# Editing an antibody against the GspB C-terminal domain

The starting design was an antibody Fv that lay across the strands and neighbouring loops of its target, a Sphaerotilaceae protein containing the C-terminal domain of type II secretion system protein GspB. Every structure and binding effect described here was computed, not measured.

Target sequence: MPRLAELPDSTRRDLPKLAISGSVYSDDPASRFVMINGEVMREGARLGPELVLEHIGPRELVLRFRGQRYRQPI

Starting design: VH: QVQLQESGPGLVKPSETLSVTCTVSGGSSDDVYVFWGWIRQPPGKGLEWIGSILHDGSTNYNPSLKSRVTISVDTSKNQFSLKLSSVTAADTAVYYCARMAVRFRERGGRRTIIIEFHWGQGTLVTVSS VL: DIQMTQSPSTLSASVGDSVTITCRASQSIGKSLAWYQQKPGKAPKLLIYKASTLESGVPSRFSGSGSGTEFTLTISSLQPDDFATYYCQQMYDGLITFGQGTKLEIK

Predicted complex (target, then binder):
């Protein structure tokens, strides 16, 4: 799974900006969230029309943009 | 019920350090995310954010103030503190603390999110010789 | 970095009126906008967060809308208690910026 920096330039240009200001991780997925763009976001949240927050890890997120999964540090 | 109470010196001389403390009562041990912030308001003017600290100790400071600001938390005393160094008359303001907390609540087999926001009543600090 | 501009600076209205206050961000902030009410000598009170979500206990005559760069606070059927100064606030980038405020005065 590519990191954000490993995505094609054209894909990275189209990504919305995400400002991450903290997270809560737990082994129980129902007890996870990340503060993105001033909002509490849980796994499965839509962050834009083509962008979904797929997984919240302890130190990184997995996102899906236009069907492409990638990982980004918290 | 959460309550925030600011305590400050009232009067500070120019070039000295302004120190304000916020005491939190009624907080919940169930809170999993806590954000503390300092905001100030010069008399007759608008609100200005000073800085913040998260539950993990990370801080964010207003860039225009960051060289003079220290924010800290003492969890054993339920206290959140601001120090602003090298003050001038421009630092005369009402100083507010604010707190945002997030916790989970289980209802009908679902885990929902509760977000609470609270502000203190403010404390005036005047910078004058 | 992100600047918030409110309009108007002062608004005069009568009890029973509906009013709209506008807040513009210098860049897109999604829905990361809050509205506050402040009366003289009191702390600001949170009314709305996430652009349109009412804080608990806030009357339904308050409503917010918008996303991106343009946001509105609407107060329908003004009550005497609503005459105050209103501020918008963003928290999009982890930094906090307030608008300069809108004073809502009784006509």
């Amino acid at each position: 799974m590519p990191r954000l920096a490993e995505l094609p330039d054209s894909t990275r240009r189209d990504l919305p900006k995400l400002a991450i200001s903290g997270s809560v991780y737990s082994d129980d997925p129902a007890s996870r969230f990340v503060m993105i763009n001033g909002e509490v976001m849980r796994e499965g949240a839509r962050l834009g029309p083509e962008l979904v927050l797929e997984h919240i890890g302890p130190r990184e997120l997995v996102l899906r943009f236009r069907g492409q999964r990638y990982r980004q540090p918290i | 019920q959460v309550q925030l109470q600011e305590s400050g010196p009232g009067l500070v001389k120019p070039s000295e350090t302004l120190s304000v403390t916020c005491t939190v009562s009624g907080g919940s041990s169930d809170d999993v995310y806590v954000f503390w912030g300092w905001i100030r308001q010069p008399p007759g003017k608008g609100l200005e954010w000073i800085g913040s600290i998260l539950h993990d100790g990370s801080t964010n400071y207003n860039p225009s103030l960051k060289s003079r600001v220290t924010i800290s938390v003492d969890t054993s005393k339920n206290q959140f503190s601001l120090k602003l160094s090298s003050v001038t008359a421009a630092d005369t303001a009402v100083y507010y603390c604010a707190r945002m907390a997030v916790r989970f609540r289980e209802r009908g087999g679902r885990r929902t999110i509760i977000i609470e926001f609270h502000w203190g009543q403010g404390t005036l600090v005047t910078v004058s010789s | 970095d992100i600047q918030m501009t409110q309009s108007p600076s002062t608004l005069s209205a009568s009890v029973g009126d509906s009013v709209t206050i506008t807040c513009r961000a210098s860049q897109s902030i999604g829905k990361s906008l809050a509205w506050y009410q402040q009366k003289p000598g009191k702390a600001p009170k949170l009314l709305i967060y996430k652009a349109s979500t009412l804080e608990s206990g806030v009357p339904s005559r308050f409503s917010g809308s918008g996303s991106g760069t343009e946001f509105t606070l609407t107060i329908s059927s003004l009550q005497p208690d609503d005459f105050a100064t209103y501020y918008c606030q963003q928290m999009y980038d982890g930094l906090i910026t307030f608008g300069q405020g809108t004073k809502l005065e009784i006509k």

With each chain numbered sequentially, the centre of the site was target Phe33, surrounded by heavy-chain Val32, Tyr33, Val102 and Phe104. To one side, heavy-chain Arg111 reached the target loop bearing Asp28 and Ser31, and heavy-chain Ile113 rested on target Val40 and Arg42. Light-chain Ser32, Lys50 and Tyr92 met a more polar patch at target Lys17, Asn37 and Glu39. This design was the first lead, and each new design was made from the current lead.

## Light-chain Asp93 to Thr

Changing light-chain Asp93 to Thr left predicted binding unchanged. Both side chains only grazed target Ala19, so the negative charge apparently mattered little. The starting design remained the current lead.

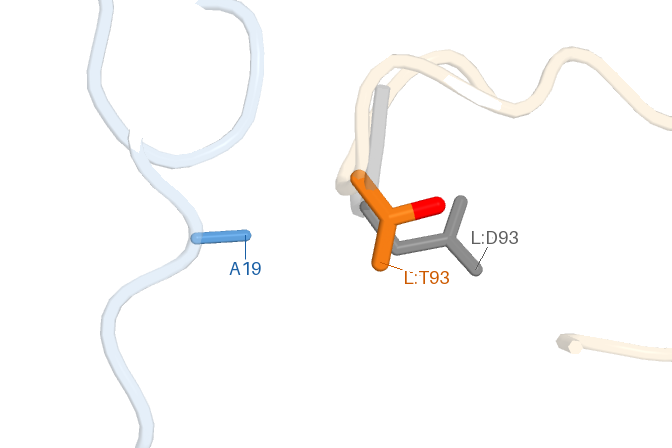
Light-chain Asp93 to Thr beside target Ala19, with the old side chain gray, the new one orange and the target blue. Dashes in these pictures mark polar contacts in a single prediction; the discussion ignores those that don't recur across predictions.

## Light-chain Met91 to Lys

With light-chain Met91 to Lys, predicted binding stayed about the same. Methionine had brushed target Asn37 and Gly38, whereas lysine hydrogen-bonded to the Gly38 backbone and lay against Gly38 and Glu39. The heavy chain gained some packing but lost a backbone hydrogen bond to target Arg42. These changes may have cancelled out, and the edit was not kept.

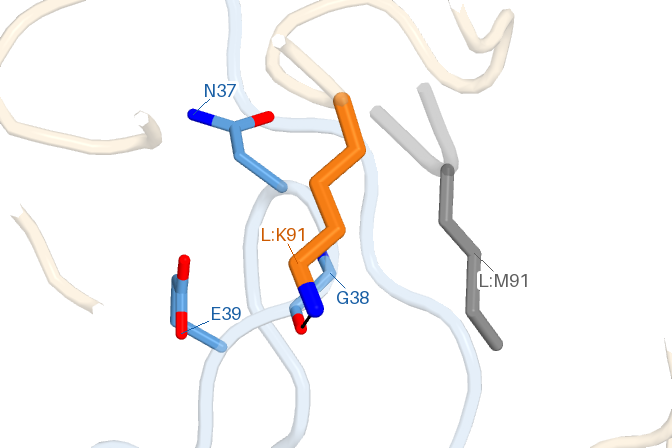
Light-chain Met91 to Lys, with target Asn37, Gly38 and Glu39.

## Heavy-chain Tyr33 to Thr and light-chain Tyr92 to Glu

Pairing heavy-chain Tyr33 to Thr with light-chain Tyr92 to Glu gave a comparable predicted binder. The heavy-chain tyrosine had covered target Gly22, Val24, Phe33 and Met35 and hydrogen-bonded to the Ser21 backbone, while the light-chain tyrosine had engaged target Lys17 and Asn37. Neither replacement held a lasting contact. However, the antibody now sat differently, so the result said little about what the rings contributed in the original arrangement. The current lead stood.

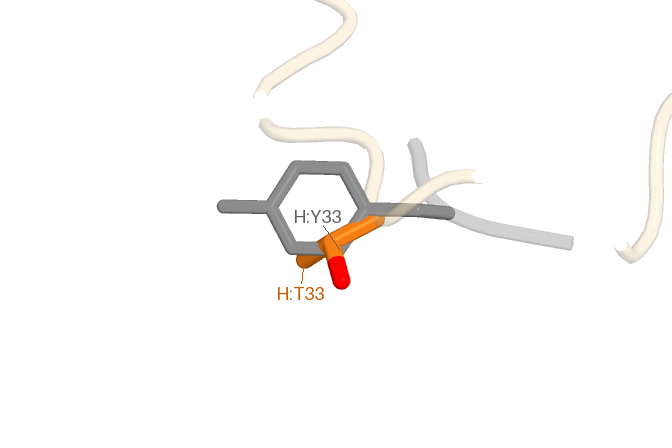
Heavy-chain Tyr33 to Thr, with the old binder overlaid on the new pose and no target residue near enough to draw.

## Heavy-chain Arg111 to Thr

Heavy-chain Arg111 to Thr reduced predicted binding. Arginine had formed a salt bridge with target Asp28, touched Ala30 and hydrogen-bonded to Ser31. Threonine lost all of that, although it kept the backbone hydrogen bond to target Arg42 and leaned on that residue. A short, neutral side chain probably could not serve the acidic loop, and the edit was dropped.

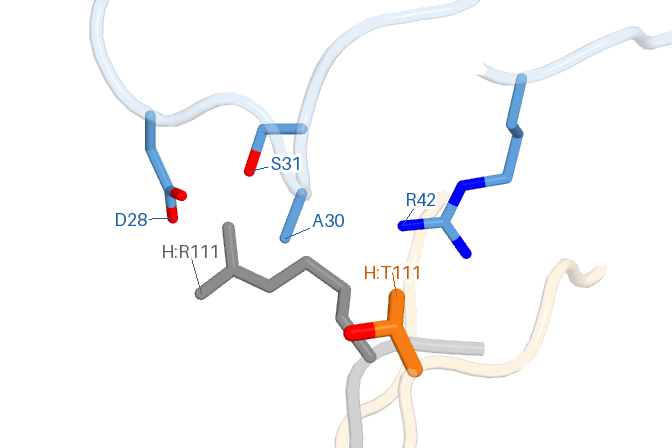
Heavy-chain Arg111 to Thr, with target Asp28, Ala30, Ser31 and Arg42.

## Heavy-chain Tyr33 to Arg and Phe104 to Trp

The design combining heavy-chain Tyr33 to Arg and Phe104 to Trp was a far poorer predicted binder. Both original rings had pressed against target Phe33, but the variant could not be placed reliably. A charge on this hydrophobic patch, a bulkier ring, or both might have been responsible. Neither edit went forward.

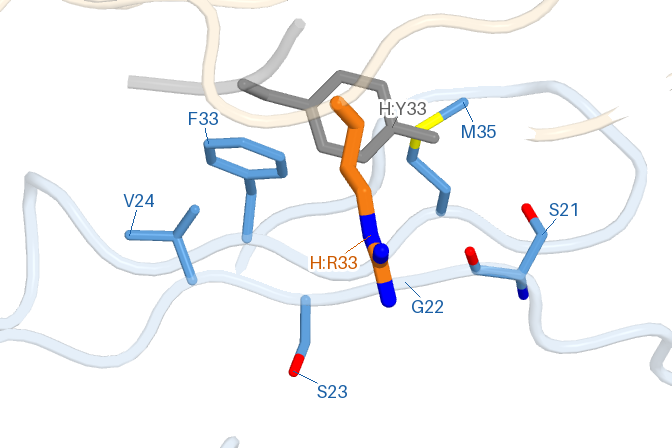
Heavy-chain Tyr33 to Arg, with target Ser21 through Val24, Phe33 and Met35.

## Light-chain Ser32 to Glu and Asp93 to Phe

Predicted binding was sharply reduced by light-chain Ser32 to Glu together with Asp93 to Phe. The serine had hydrogen-bonded to the backbone of target Asn37, and the aspartate had skimmed target Ala19. No dependable arrangement emerged for the variant. Glutamate might have been repelled by nearby target Glu39, but its effect could not be separated from that of the phenylalanine. Both were discarded.

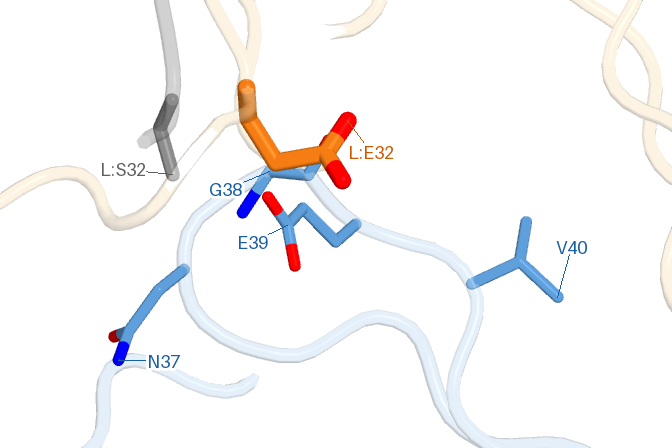
Light-chain Ser32 to Glu, with the variant overlaid on the earlier pose beside target Asn37, Gly38, Glu39 and Val40.

## Heavy-chain Leu54 to Asn and Phe104 to Ile

Heavy-chain Leu54 to Asn plus Phe104 to Ile made a poorer predicted binder. The leucine had sat loosely by target Ser21 and Gly22, and the phenylalanine against target Ser31 and Phe33. One edit added polarity and the other removed a flat ring, but the variant's placement was too uncertain to show which mattered. The current lead was retained.

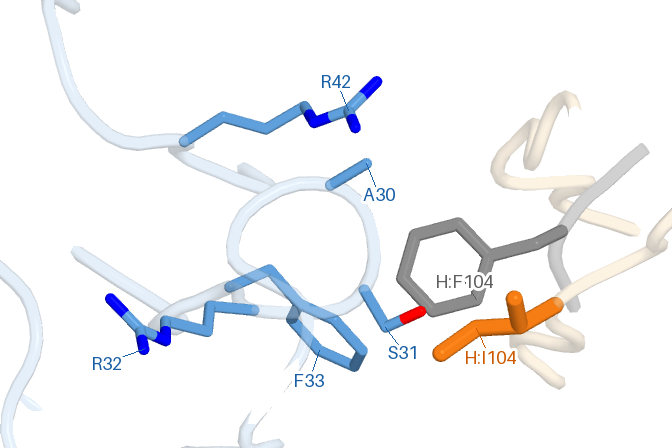
Heavy-chain Phe104 to Ile, with target Ala30 through Phe33 and Arg42.

## Heavy-chain Phe104 to Tyr and light-chain Met91 to Ser

When heavy-chain Phe104 to Tyr accompanied light-chain Met91 to Ser, predicted binding was greatly reduced. The new contacts could not be read with confidence. Tyrosine adds only a hydroxyl, but burying one without a partner near target Phe33 could be costly. Shrinking the methionine near target Gly38 could equally have loosened the antibody's own packing. The pair was set aside.

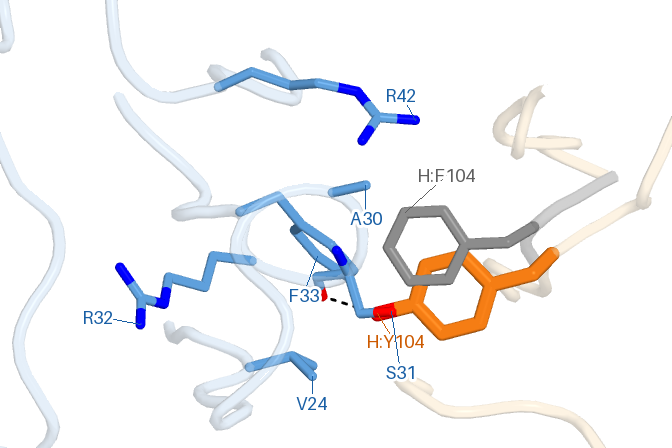
Heavy-chain Phe104 to Tyr, with target Val24, Ala30 through Phe33 and Arg42.

## Light-chain Ala51 to Thr

Light-chain Ala51 to Thr made no appreciable difference to predicted binding. Neither residue consistently touched the target, so the added hydroxyl presumably had nothing there to engage. Alanine stayed.

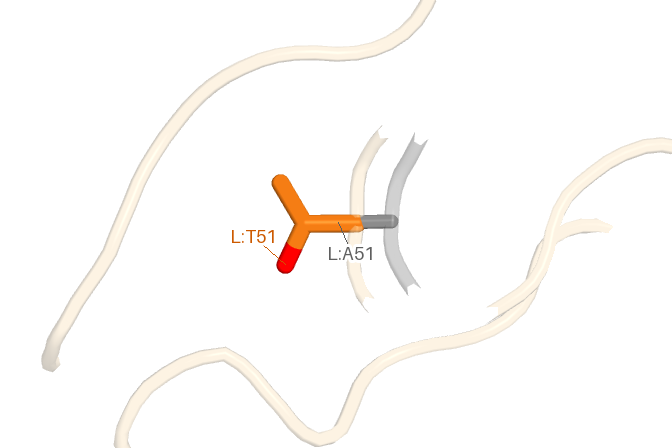
Light-chain Ala51 to Thr, with no target residue close enough to show.

## Light-chain Tyr92 to Ser

Predicted binding held steady after light-chain Tyr92 to Ser. Serine gave up the hydrogen bond to the backbone of target Lys17 but still met Asn37, and heavy-chain Arg111 settled against target Ser31. The large ring and its hydrogen bond therefore seemed dispensable here. With no gain, the starting design was still the current lead.

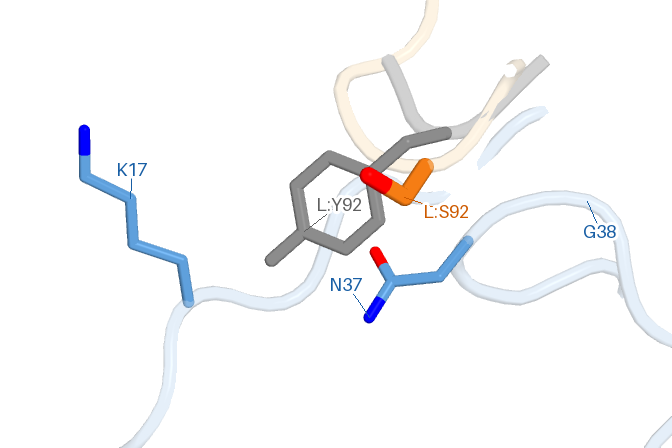
Light-chain Tyr92 to Ser, with target Lys17, Asn37 and Gly38.

## Light-chain Gly94 to Asn

Light-chain Gly94 to Asn improved predicted binding. Glycine had scarcely reached target Ser21, while asparagine lay against Ala19 and Ser21 and hydrogen-bonded to the Ile20 backbone. An amide can both donate and accept hydrogen bonds, which suits exposed backbone, and this gain apparently outweighed light-chain Lys50 losing touch with target Glu39. This design became the current lead.

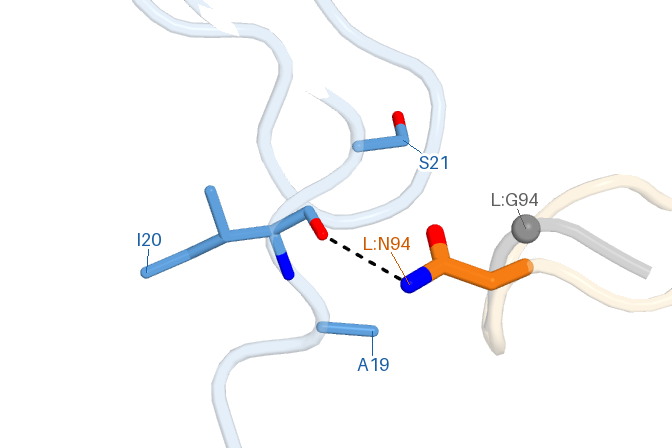
Light-chain Gly94 to Asn, with target Ala19, Ile20 and Ser21.

## Light-chain Met91 to Lys, alongside Asn94

Repeated on the current lead, light-chain Met91 to Lys gave a much poorer predicted binder. In place of methionine's faint contacts, lysine rested on target Gly38 and formed a salt bridge with Glu39. Some packing was gained elsewhere, while heavy-chain Tyr33 left target Val24 and light-chain Asn94 left target Ser21. These shifts did not readily explain so large a loss. The edit had been neutral with light-chain Gly94, so its effect seemed to depend on the rest of the loop. It was not kept.

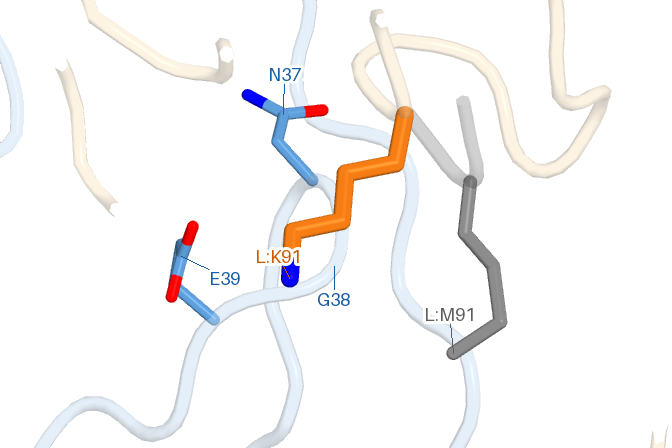
Light-chain Met91 to Lys beside target Asn37, Gly38 and Glu39.

## Heavy-chain Phe104 to His

On its own, heavy-chain Phe104 to His strongly reduced predicted binding. Histidine stayed against target Ser31 and even hydrogen-bonded to its backbone, but no longer met target Phe33. Heavy-chain Tyr33 and light-chain Asn94 lost the same packing as in the previous design. The likely lesson was that a polar bond could not replace the contact between hydrophobic rings, and phenylalanine remained.

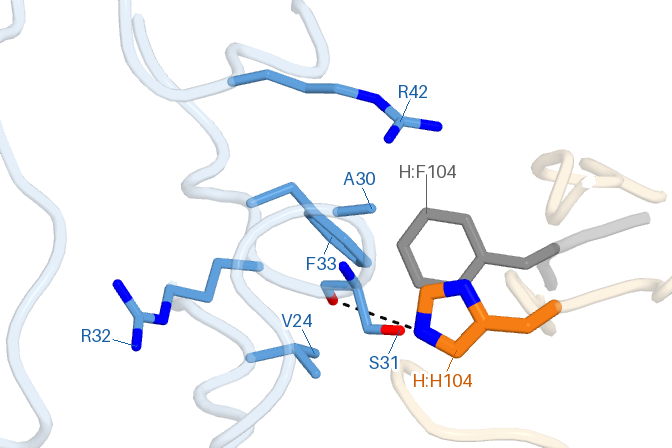
Heavy-chain Phe104 to His, with target Val24, Ala30 through Phe33 and Arg42.

## Heavy-chain Val32 to Leu

The design with heavy-chain Val32 to Leu was a poorer predicted binder. Leucine touched target Val24 and Phe33, just as valine had. Meanwhile, target Arg42 gained packing from heavy-chain Phe104 and lost its backbone hydrogen bond with heavy-chain Arg111. The longer side chain may have nudged the interface, though the contacts gave no clear cause. Valine was retained.

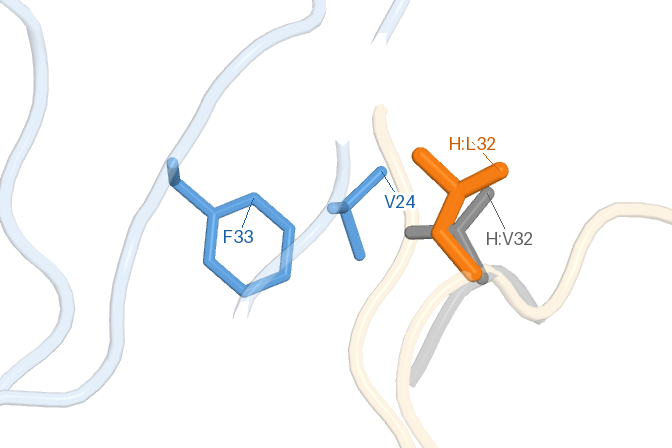
Heavy-chain Val32 to Leu, with target Val24 and Phe33.

## Heavy-chain Leu54 to Phe

Changing heavy-chain Leu54 to Phe yielded a better predicted binder. Where leucine had only grazed target Ser21 and Gly22, the ring rested against Ser21. Heavy-chain Met100, Ile113 and Ile115 also closed onto target Met35, Phe33 and Val40, respectively, suggesting a snugger hydrophobic fit. Heavy-chain Tyr33 again left target Val24, and light-chain Asn94 left target Ser21, so those losses alone were unlikely to explain the earlier setbacks. The current lead now carried heavy-chain Phe54 and light-chain Asn94.

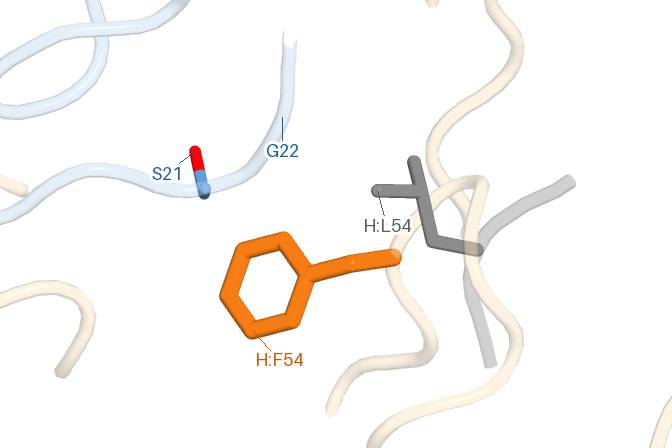
Heavy-chain Leu54 to Phe, with target Ser21 and Gly22.

## Heavy-chain Tyr33 to Thr and Phe54 to Glu

Together, heavy-chain Tyr33 to Thr and Phe54 to Glu severely reduced predicted binding. Both rings had lain against target Ser21, and the tyrosine had also bonded to its backbone and covered Gly22, Phe33 and Met35. The variant found no convincing position on the target. Losing aromatic cover was a plausible cause, though neither edit could be singled out, and neither was adopted.

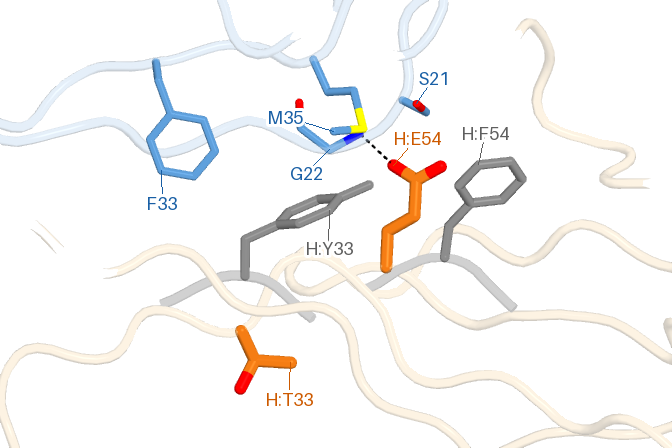
Heavy-chain Tyr33 to Thr and Phe54 to Glu, with target Ser21, Gly22, Phe33 and Met35.

## Heavy-chain Val32 to Tyr

Heavy-chain Val32 to Tyr produced a far poorer predicted binder. Valine had fitted against target Val24 and Phe33, but tyrosine made no stable contact. Its neighbour, heavy-chain Tyr33, lost its hold on target Ser21 and Gly22, including the hydrogen bond. Heavy-chain Arg111 recovered a salt bridge to target Asp28 that the current lead lacked, but this did not compensate. Taken with the leucine result, the loss suggested little room beyond a valine, which stayed.

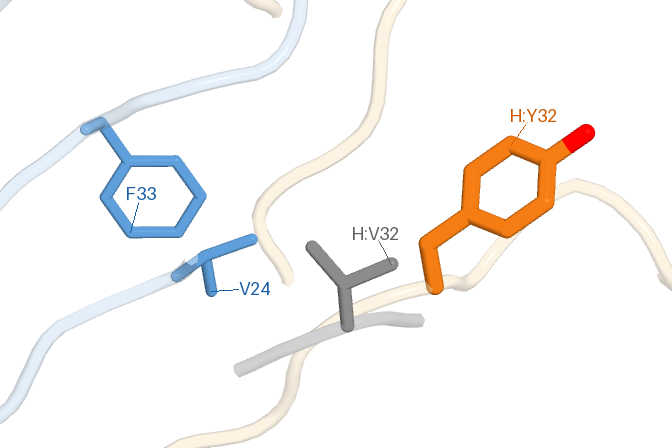
Heavy-chain Val32 to Tyr, with target Val24 and Phe33.

## Heavy-chain Arg111 to Lys and light-chain Gly30 to Phe

With heavy-chain Arg111 to Lys and light-chain Gly30 to Phe, predicted binding was improved. In the current lead, arginine had touched target Ala30 and Ser31 and hydrogen-bonded to the latter. Lysine kept a hydrogen bond to Ser31 and formed the salt bridge with Asp28. The new phenylalanine spread over target Arg46, Leu47, Gly48 and Pro49, a loop that glycine had not engaged, and the backbones of light-chain Met91 and target Gly38 became hydrogen-bonded. Either the charge pairing or the wider footprint could have helped, and no design separated them. Both edits were kept.

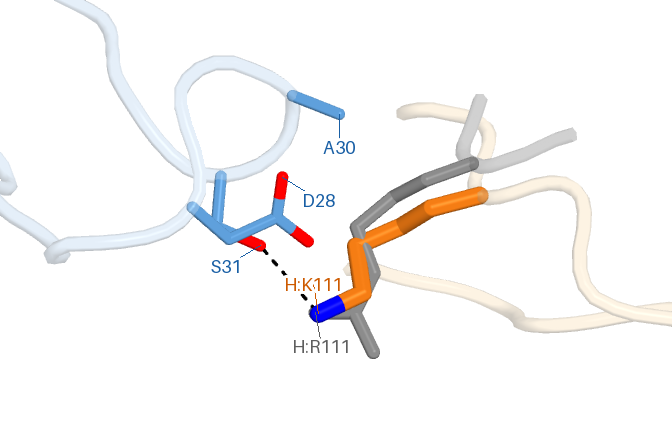
Heavy-chain Arg111 to Lys, with target Asp28, Ala30 and Ser31.

## The retained edits and what the target favors

That last design was the best overall, with a confidently modelled interface and predicted binding far better than at the start. It carried heavy-chain Leu54 to Phe and Arg111 to Lys, and light-chain Gly30 to Phe and Gly94 to Asn.

Final design: VH: QVQLQESGPGLVKPSETLSVTCTVSGGSSDDVYVFWGWIRQPPGKGLEWIGSIFHDGSTNYNPSLKSRVTISVDTSKNQFSLKLSSVTAADTAVYYCARMAVRFRERGGRKTIIIEFHWGQGTLVTVSS VL: DIQMTQSPSTLSASVGDSVTITCRASQSIFKSLAWYQQKPGKAPKLLIYKASTLESGVPSRFSGSGSGTEFTLTISSLQPDDFATYYCQQMYDNLITFGQGTKLEIK

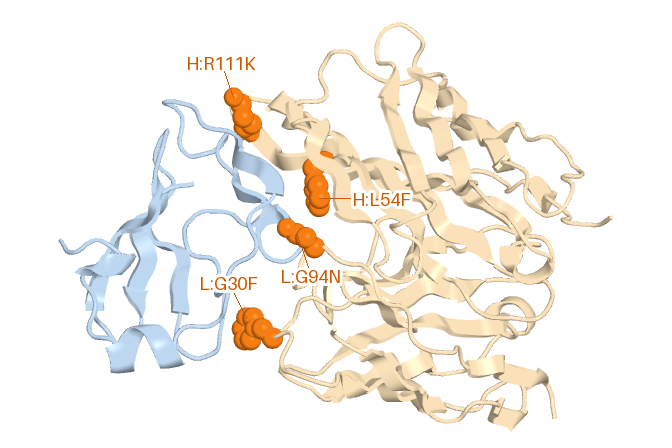
The whole final complex, with the target pale blue, the binder pale orange and side chains that differ from the start as orange spheres.

The predictions favored a closely fitted hydrophobic surface over target Val24, Phe33, Met35 and Val40. On the heavy chain, that meant a compact valine at 32 and a nonpolar ring at 104, supported by Tyr33, Met100, Val102, Ile113 and Ile115, with another ring at 54 against target Ser21. Heavy-chain position 111 was best served by a long, positive side chain able to reach target Asp28 and Ser31.

On the light chain, Ser32, Lys50, Met91 and Tyr92 supplied hydrogen bonds along target Asn37 through Val40, although serine was tolerated at 92. A ring at light-chain 30 covered the target loop from Arg46 to Pro49, but its benefit was never isolated. Asparagine at light-chain 94 helped when introduced, yet was not among the final design's steady contacts.

The predictions disfavored extra bulk at heavy-chain 32, a polar ring at heavy-chain 104, a short neutral residue at heavy-chain 111, and light-chain Lys91 alongside Asn94. Above all, they favored preserving the fit around target Phe33 while adding contacts at its edges.